A tryptophan sits on a loop of this bacterial DUF1905 domain-containing protein, with several side chains of a nanobody gathered around it. Every structure and binding outcome here comes from computation, not from experiment.

The target: MKEPGINYQFSAKVCHHSSSPEMPGWMLVLLPKKLSFEIRKLFKELEEGWGRMKVIAQIGKSEWRTAIWFDTKQGTYLLPIKAEIRKKEQIVKDQVVNIVIMINI

The starting nanobody: QVQLVESGGGLVQAGGSLRLSCAASGYTSSIFAMGWFRQAPGKEREGVAAMFLPLGTTLYADSVKGRFTISRDKGKNTVYLQMDSLKPEDTATYYCAADVETRYEGAVTQWGQGTQVTVSS

The two are predicted to dock like this:
């Protein structure tokens, strides 16, 4: 018997972050802080490595396997949005996107 | 593909210091986080320290906090683990690791071959 996935829907602004000007930056969203806390409380045991949690993400018509990473300084999970998805969904910096994540691989 | 090469392990007396290096090469733009795990014989592999590259946030295991420092070279994909005030219980194989977004398999961890750190009394 397969367990059902748990879906979370949220909106977030797409941000560009780089730790230095010489390094490539990242396009990512921060999950809402309250949602991040609830997810971590329920699913912390599924975190791998340094706080990675496998998810299936959906924006618009695109669905892809990825992960969210808990950033303790921000107190939120981070979700990177890879270039392929940004191209397909015409996502740019500062755009607010609706995102669904499913926790259950 | 991403390749990780660690160096800097060795034998040191308790209270001493070592500095580990990990150089990443290949498709390094896909690396979201880099850091270190360790595994002692008969124990599970555990996370030691990490840096989230987009924001620069650092994480440490409670057992090493205040003694170990992770850092990186600007403009390079090399991270360092400065290990000070070493204790015999820090003895382990230390693995560099990178969390990588892949094109087809989602997020995966890439591992180095490991370097031995032995802390004697």
């Amino acid at each position: 018997m397969k367990e059902p996935g748990i879906n979370y829907q949220f909106s977030a602004k797409v941000c560009h972050h780089s730790s230095s000007p010489e390094m490539p930056g990242w396009m990512l969203v921060l999950l809402p802080k309250k949602l991040s806390f609830e997810i971590r409380k329920l699913f912390k045991e599924l975190e791998e490595g340094w706080g990675r949690m496998k998810v299936i993400a959906q924006i618009g018509k695109s669905e892809w396997r990825t992960a969210i990473w808990f950033d303790t300084k921000q107190g939120t999970y981070l979700l990177p949005i890879k270039a392929e998805i940004r191209k397909k969904e015409q996502i740019v910096k500062d755009q607010v996107v609706n995102i669904v994540i499913m926790i259950n691989i | 593909q991403v390749q990780l090469v660690e160096s800097g392990g060795g034998l040191v007396q308790a209270g001493g210091s070592l500095r580990l290096s990990c150089a990443a090469s290949g498709y390094t733009s896909s690396i979201f986080a880099m850091g270190w795990f360790r595994q002692a014989p008969g124990k599970e592999r555990e996370g030691v320290a990490a840096m989230f590259l987009p924001l620069g946030t650092t994480l440490y295991a409670d057992s090493v906090k205040g003694r170990f420092t992770i850092s990186r070279d600007k403009g390079k994909n090399t991270v360092y683990l400065q290990m000070d005030s070493l204790k015999p219980e820090d003895t382990a194989t230390y693995y560099c690791a990178a969390d990588v977004e892949t094109r087809y398999e989602g997020a995966v961890t890439q591992w180095g071959q490991g370097t031995q750190v032995t802390v004697s009394s």

Numbering runs sequentially along each chain, not by an antibody scheme. The loop tryptophan is the target's Trp50, and its Trp26 and Trp69 lie on strands within the same site. Each step mutates the best design so far, initially the starting nanobody.

The binder's Pro54, in CDR2, rests on the target's Trp26 and Leu28 and shares a backbone hydrogen bond with its Ser19. What does Pro54Ile do? It is predicted to impair binding. Isoleucine keeps the target's Ser19 and Trp26 and gains His17, but loses Leu28. Proline's compact, rigid ring probably fits better, and it stays.

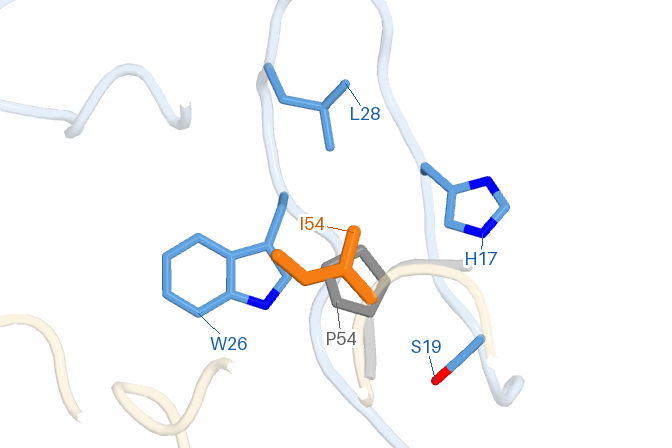
Pro54Ile, with the old side chain gray, the new one orange, and the target's His17, Ser19, Trp26 and Leu28 blue. These views use one predicted model apiece and draw its polar contacts as dashes; only those that persist from model to model count as bonds in the text.

Nearby, the binder's Leu55 touches the target's His17, Gln74 and Leu78, while Gly106 in CDR3 grazes the target's Arg65 and Thr66. How does Leu55Lys/Gly106Tyr fare? The modelled interaction gets weaker, and the pair is dropped. No reliable pose emerges, so neither mutation can be singled out.

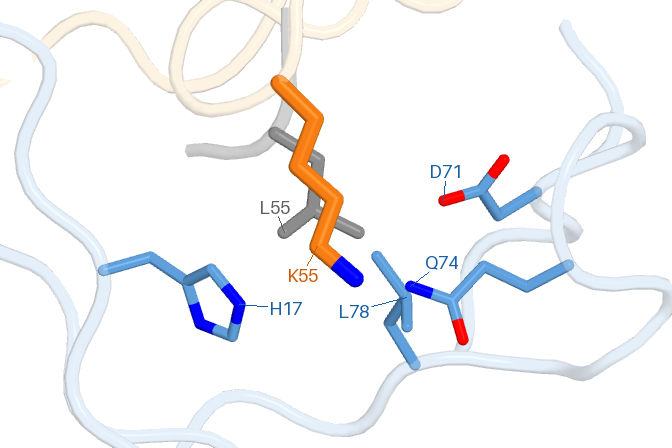
Leu55Lys beside the target's His17, Asp71, Gln74 and Leu78.

What about Phe32His/Asp99Val/Ala107Val? The binder's Phe32, in CDR1, lies against the target's Trp26, Trp69, Leu78 and Pro80. Its Asp99 forms a salt bridge with the target's Arg52 and a hydrogen bond with Trp69, which the binder's Ala107 also touches. The trio is predicted to impair binding and is set aside. The pose is uncertain, though giving up both a nonpolar ring and a charge pair could be costly.

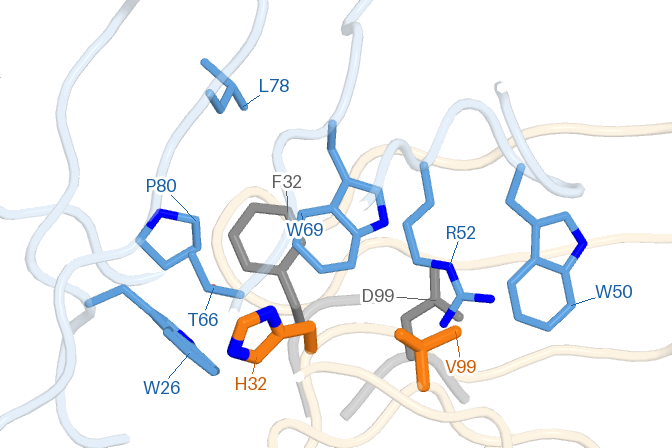
Phe32His and Asp99Val among the target's Trp26, Arg52, Trp69 and Pro80.

The binder's Phe52 contacts the target's Trp69, Phe70 and Asp71. Its Glu101 hydrogen-bonds to the target's Thr66 and lies on Trp69 and Pro80, and its Val108 brushes the target's Arg52. Where does Phe52Ile/Glu101Leu/Val108Ile lead? To a stronger modelled interaction, making this the best design so far. Both isoleucines make only faint contact, while Leu101 meets the target's Trp26, Trp69 and Pro80. Leucine plausibly suits that nonpolar patch better than a carboxylate, but the three mutations share the credit.

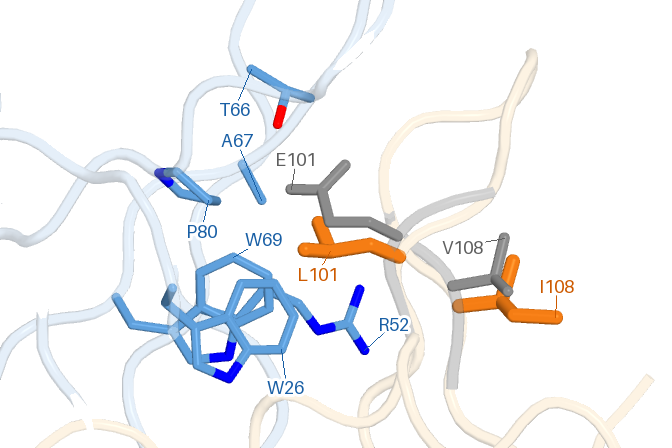
Glu101Leu and Val108Ile with the target's Trp26, Arg52, Trp69 and Pro80.

What happens with Pro54Phe/Thr57Tyr? The binder's proline sits on the target's Trp26 and Leu28, and its threonine hydrogen-bonds to the target's Asp71 and touches Lys73. The modelled interaction gets much weaker, and both are discarded. There is no dependable pose to inspect, but two large rings may crowd CDR2.

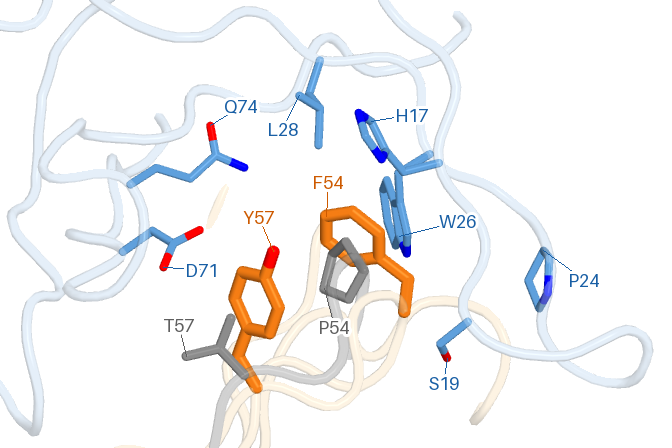
Pro54Phe and Thr57Tyr near the target's Ser19, Trp26, Leu28 and Asp71.

The binder's Gly106 only skims the target's Arg65 and Thr66. What comes of Gly106Asp? It is predicted to impair binding, so glycine remains. Aspartate hardly reaches the target's Arg65 and forms no salt bridge. The contacts explain little, though the loop may need glycine's flexibility.

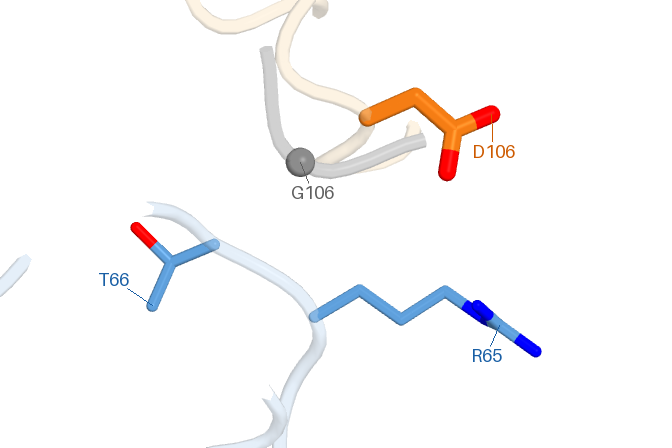
Gly106Asp next to the target's Arg65 and Thr66.

How does Thr57Trp do, replacing the binder's hydrogen-bond partner for the target's Asp71? Predicted binding is greatly impaired, and threonine stays. Tryptophan lies against the target's Asp71 and Leu78 without that bond, and the binder's Pro54 and Leu55 both lose contacts. Bulk here seems to unsettle CDR2, which would also fit the tyrosine result.

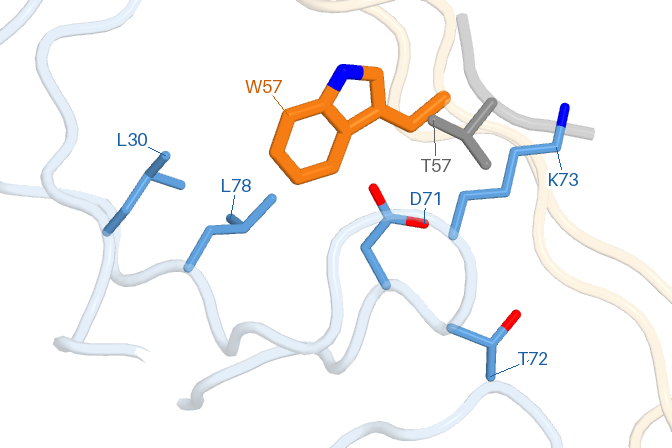
Thr57Trp beside the target's Asp71, Lys73 and Leu78.

In CDR1, the binder's Ala33 touches the target's Trp50. What follows from Ala33Val? The modelled interaction gets stronger, and the mutation is carried forward. Valine reaches both Trp50 and Trp69 of the target, and the binder's Ile52 settles against the target's Asp71. The added nonpolar bulk probably fills space that alanine leaves open.

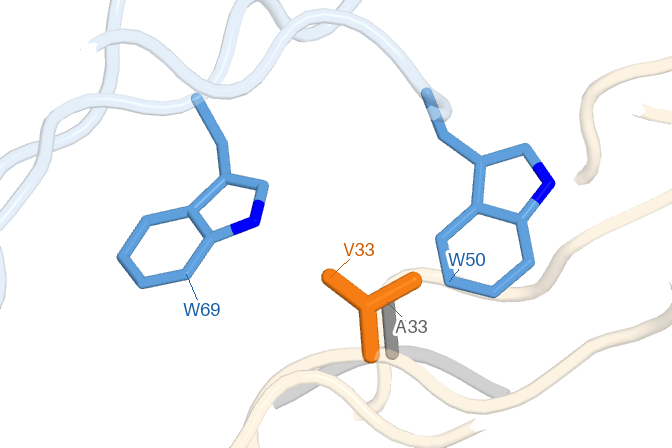
Ala33Val with the target's Trp50 and Trp69.

The binder's Leu101 covers the target's Trp26, Trp69 and Pro80, and its Ala107 also meets Trp69. What is the effect of Leu101Glu/Ala107Pro? The pair is predicted to impair binding severely and is rejected. Proline adds contact with the target's Thr66 and Ala67. Glutamate hydrogen-bonds to that Thr66 but leaves Trp69 and Pro80, a likely cost, although proline may also distort the loop.

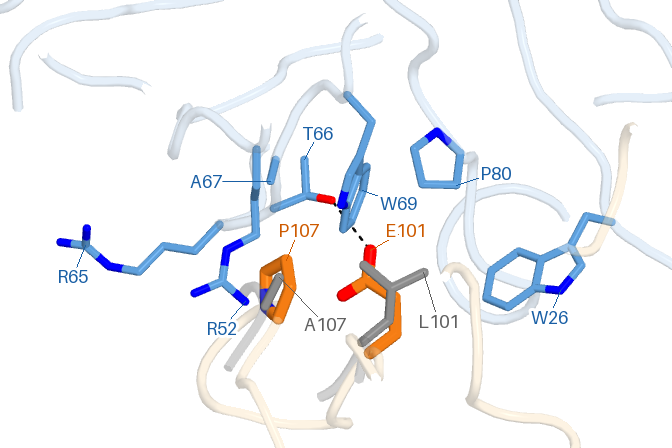
Leu101Glu and Ala107Pro near the target's Trp26, Thr66, Ala67, Trp69 and Pro80.

And Val33Ile/Leu55Trp, where the binder's valine touches the target's Trp50 and Trp69, and its leucine the target's His17 and Gln74? The modelled interaction weakens sharply, so neither is kept. Isoleucine holds the same partners as valine. Tryptophan hydrogen-bonds to the target's His17 and reaches Leu28, Leu30 and Leu78, while the binder's Pro54 loses that Leu28. The large ring may displace its neighbour, but its effect is not isolated.

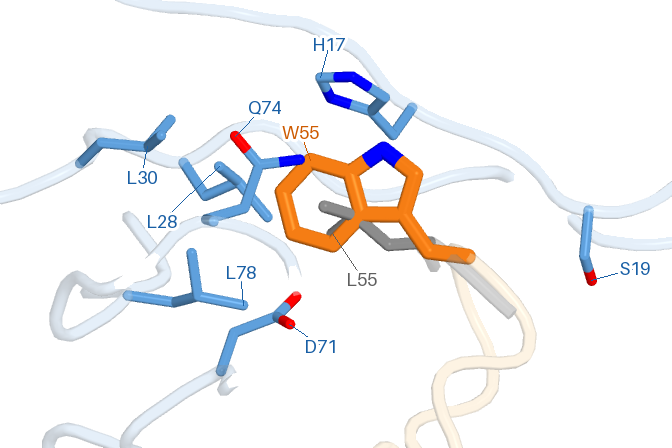
Leu55Trp among the target's His17, Leu28, Leu30 and Leu78.

The binder's Gly35 makes only glancing contact with the target's Trp50. What does Gly35Asp bring? A weaker modelled interaction, and glycine is retained. Aspartate presses on the tryptophan, while the binder's Val33 and Ala97 lose touch with it. A side chain here apparently disturbs the packing around that ring.

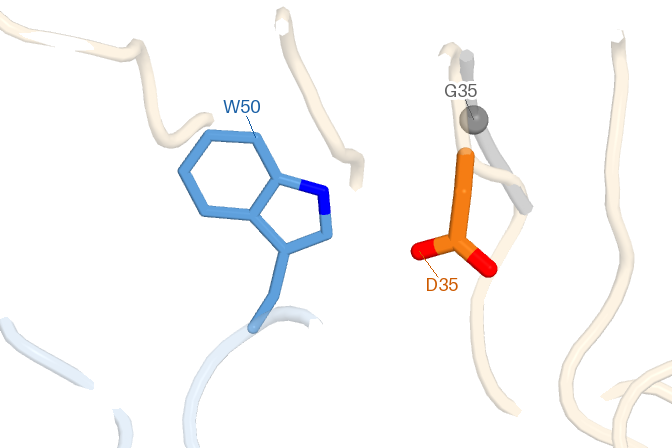
Gly35Asp against the target's Trp50.

What of Ser29Thr/Val33Leu? The binder's serine grazes the target's Trp26, and its valine contacts the target's Trp50 and Trp69. The pair is predicted to improve binding and becomes the best design so far. Threonine lightly brushes the target's Pro24 and Trp26, and leucine keeps Trp50 but gives up Trp69. These contacts do not explain the gain, nor show which mutation supplies it.

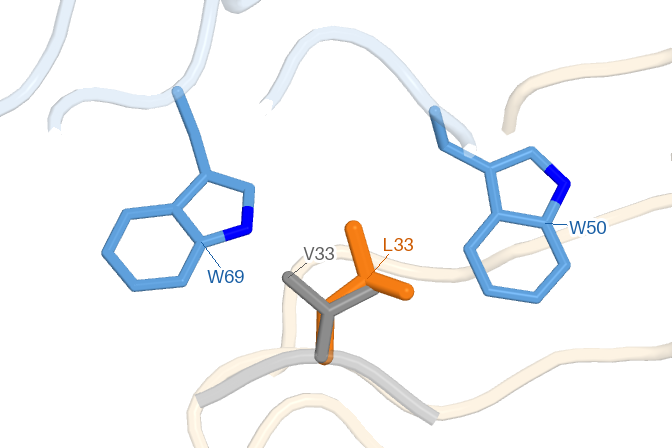
Val33Leu beside the target's Trp50 and Trp69.

In CDR3, the binder's Arg103 now forms a salt bridge with the target's Glu84, alongside a backbone hydrogen bond to Lys82. How does Arg103His compare? The modelled interaction gets weaker, so arginine stays. The backbone bond survives but the salt bridge goes, presumably because histidine is shorter and mostly uncharged.

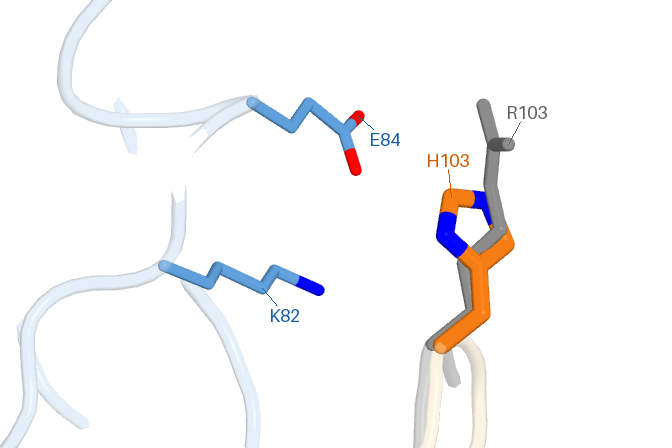
Arg103His with the target's Lys82 and Glu84.

The binder's Leu33 leans on the target's Trp50. What does Leu33Ser change? It is predicted to impair binding greatly, and leucine is kept. Serine still touches the tryptophan and even hydrogen-bonds to it, but elsewhere the binder's Arg103 loses its salt bridge. A small polar group seems a poor substitute for nonpolar bulk, in line with valine's advantage over alanine.

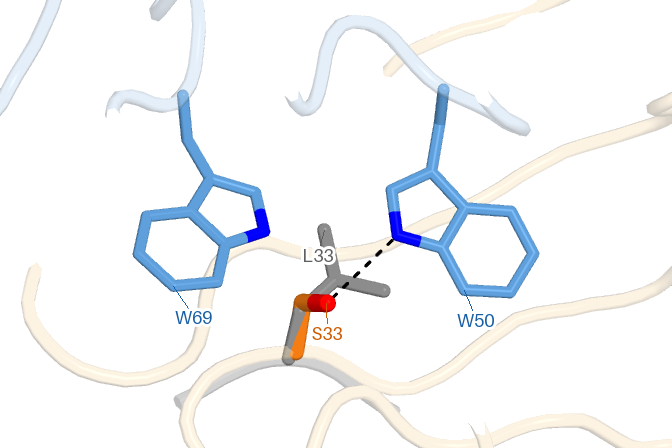
Leu33Ser near the target's Trp50 and Trp69.

How does Ile52Lys/Pro54Arg turn out, given that the binder's isoleucine touches the target's Asp71 and Leu78, and its proline the target's His17, Trp26 and Leu28? The modelled interaction gets far weaker, and the pair is abandoned. No trustworthy pose is found. Two long, charged side chains may be hard to accommodate on this largely nonpolar surface.

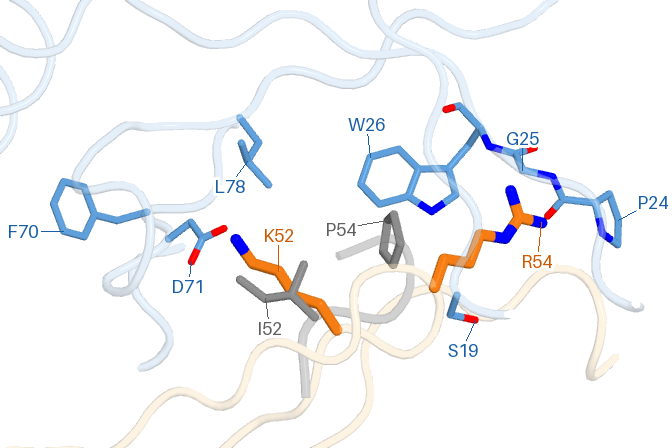
Ile52Lys and Pro54Arg around the target's Trp26, Asp71 and Leu78.

The binder's Leu59 spans the target's Trp50 and Thr72, and its Leu101 rests on the target's Trp26, Trp69 and Pro80. What results from Leu59Ile/Leu101Glu? Predicted binding is heavily impaired, and both leucines remain. Isoleucine loses the target's Thr72, and glutamate trades all three nonpolar partners for a hydrogen bond to the target's Thr66. Both returns to glutamate point toward leucine at this position, although each comes with another mutation.

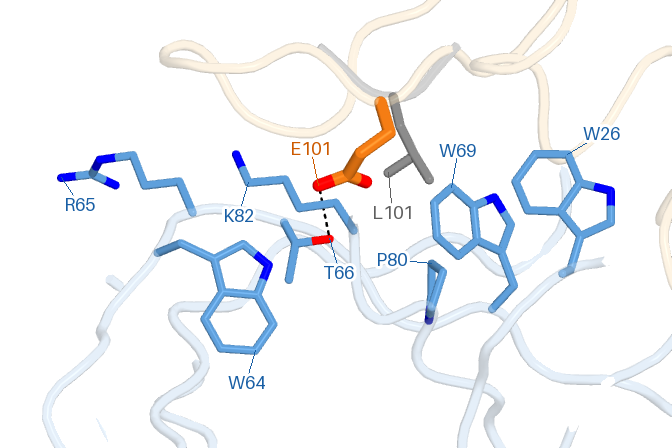
Leu101Glu with the target's Trp26, Thr66, Trp69 and Pro80.

The binder's Gly35 now has no consistent contact with the target. What happens with Gly35Phe? It is predicted to impair binding and is not adopted. The new ring meets the target's Trp50, but the binder's Phe37 loses its own contact there. Since aspartate also displaces neighbours, the problem is probably space more than chemistry.

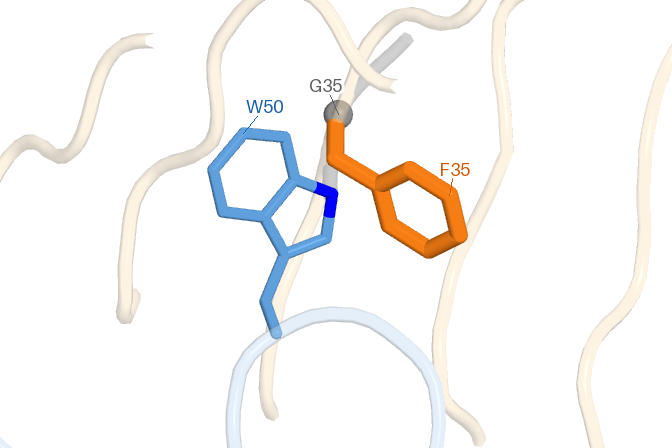
Gly35Phe against the target's Trp50.

Where does Ile31Val/Ala50Leu/Thr109Arg take the design? The binder's Ile31 skims the target's Trp26, its Ala50 touches the target's Trp50, and its Thr109 hydrogen-bonds to the target's Arg52. The modelled interaction becomes much weaker, and all three are dropped. Valine and leucine keep the old partners. Arginine bonds to the target's backbone at Glu48 and Gly49 but brings its positive charge close to Arg52. Repulsion is one possible cause, and crowding by the leucine is another.

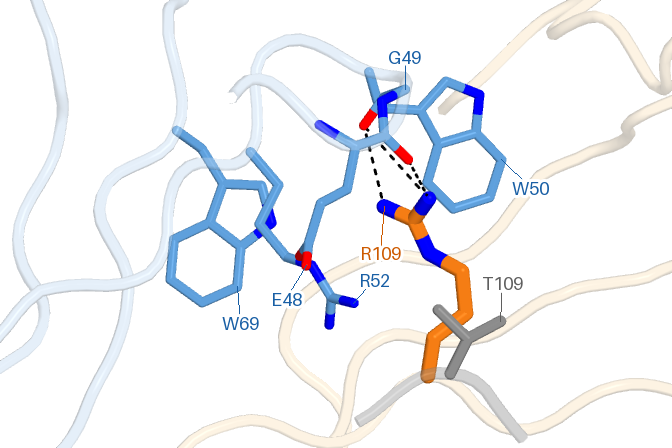
Thr109Arg among the target's Glu48, Gly49, Trp50 and Arg52.

The binder's Pro54 nestles against the target's His17, Trp26 and Leu28, and its Gly56 brushes the target's Ser19. How does Pro54Gln/Gly56Thr fare? It is predicted to impair binding badly and is discarded. Threonine adds no contact. Glutamine keeps the backbone bond to the target's Ser19 and touches Gly25 and Trp26, but leaves His17 and Leu28, while the binder's Phe32 loses the target's Leu28 and Leu78. Either mutation could have reshaped the loop.

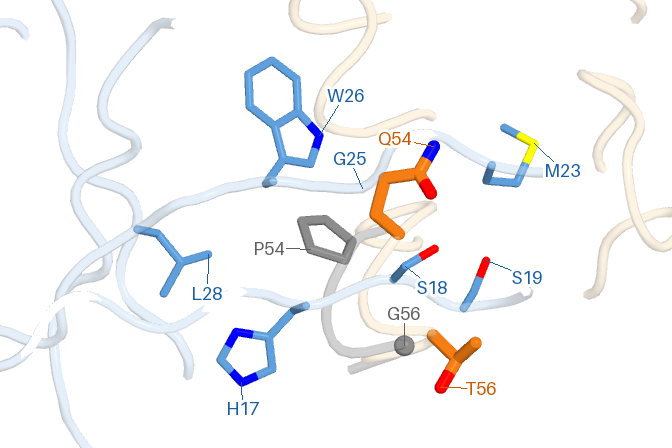
Pro54Gln and Gly56Thr near the target's His17, Ser19, Trp26 and Leu28.

The best design overall comes from the Ser29Thr/Val33Leu step and differs from the start by Ser29Thr/Ala33Leu/Phe52Ile/Glu101Leu/Val108Ile. Its modelled interaction is far stronger than the starting nanobody's, and its interface is predicted with confidence.

Its sequence: QVQLVESGGGLVQAGGSLRLSCAASGYTTSIFLMGWFRQAPGKEREGVAAMILPLGTTLYADSVKGRFTISRDKGKNTVYLQMDSLKPEDTATYYCAADVLTRYEGAITQWGQGTQVTVSS

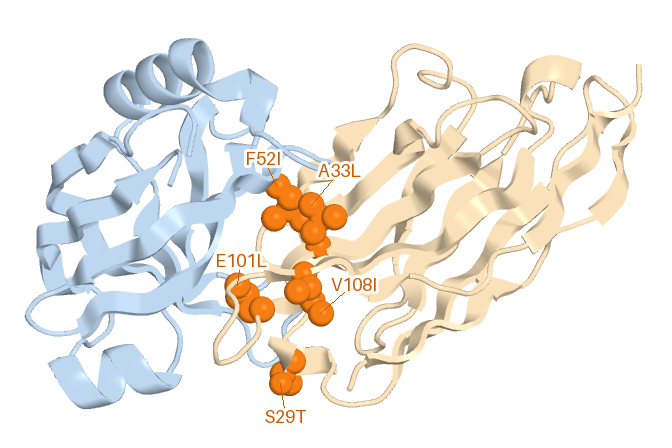
The final complex, with the target pale blue, the binder pale orange, and side chains that differ from the start as orange spheres.

So what does this target want? The predictions favor nonpolar cover for its three interface tryptophans. The binder's Phe32 and Leu101 lie across the target's Trp26, Trp69 and Pro80. The target's Trp50 is surrounded by the binder's Leu33, Phe37, Ala50 and Leu59, with a medium-sized aliphatic side chain preferred at position 33 and glycine leaving room at 35.

Around that core, the favored binder keeps Pro54 against the target's Trp26 and Leu28, Leu55 on the target's His17, and a flexible Gly106. Its polar groups have matching partners: Thr57 with the target's Asp71, Asp99 and Thr109 with the target's Arg52, and Arg103 with the target's Glu84.

The predictions argue against large rings at binder positions 54, 55 and 57, added bulk at 35, a small polar residue at 33, and probably charge at 101 or a positive group beside the target's Arg52, though several of these warnings rest on combined mutations. A new contact or hydrogen bond seldom pays in these models when it costs packing that is already in place.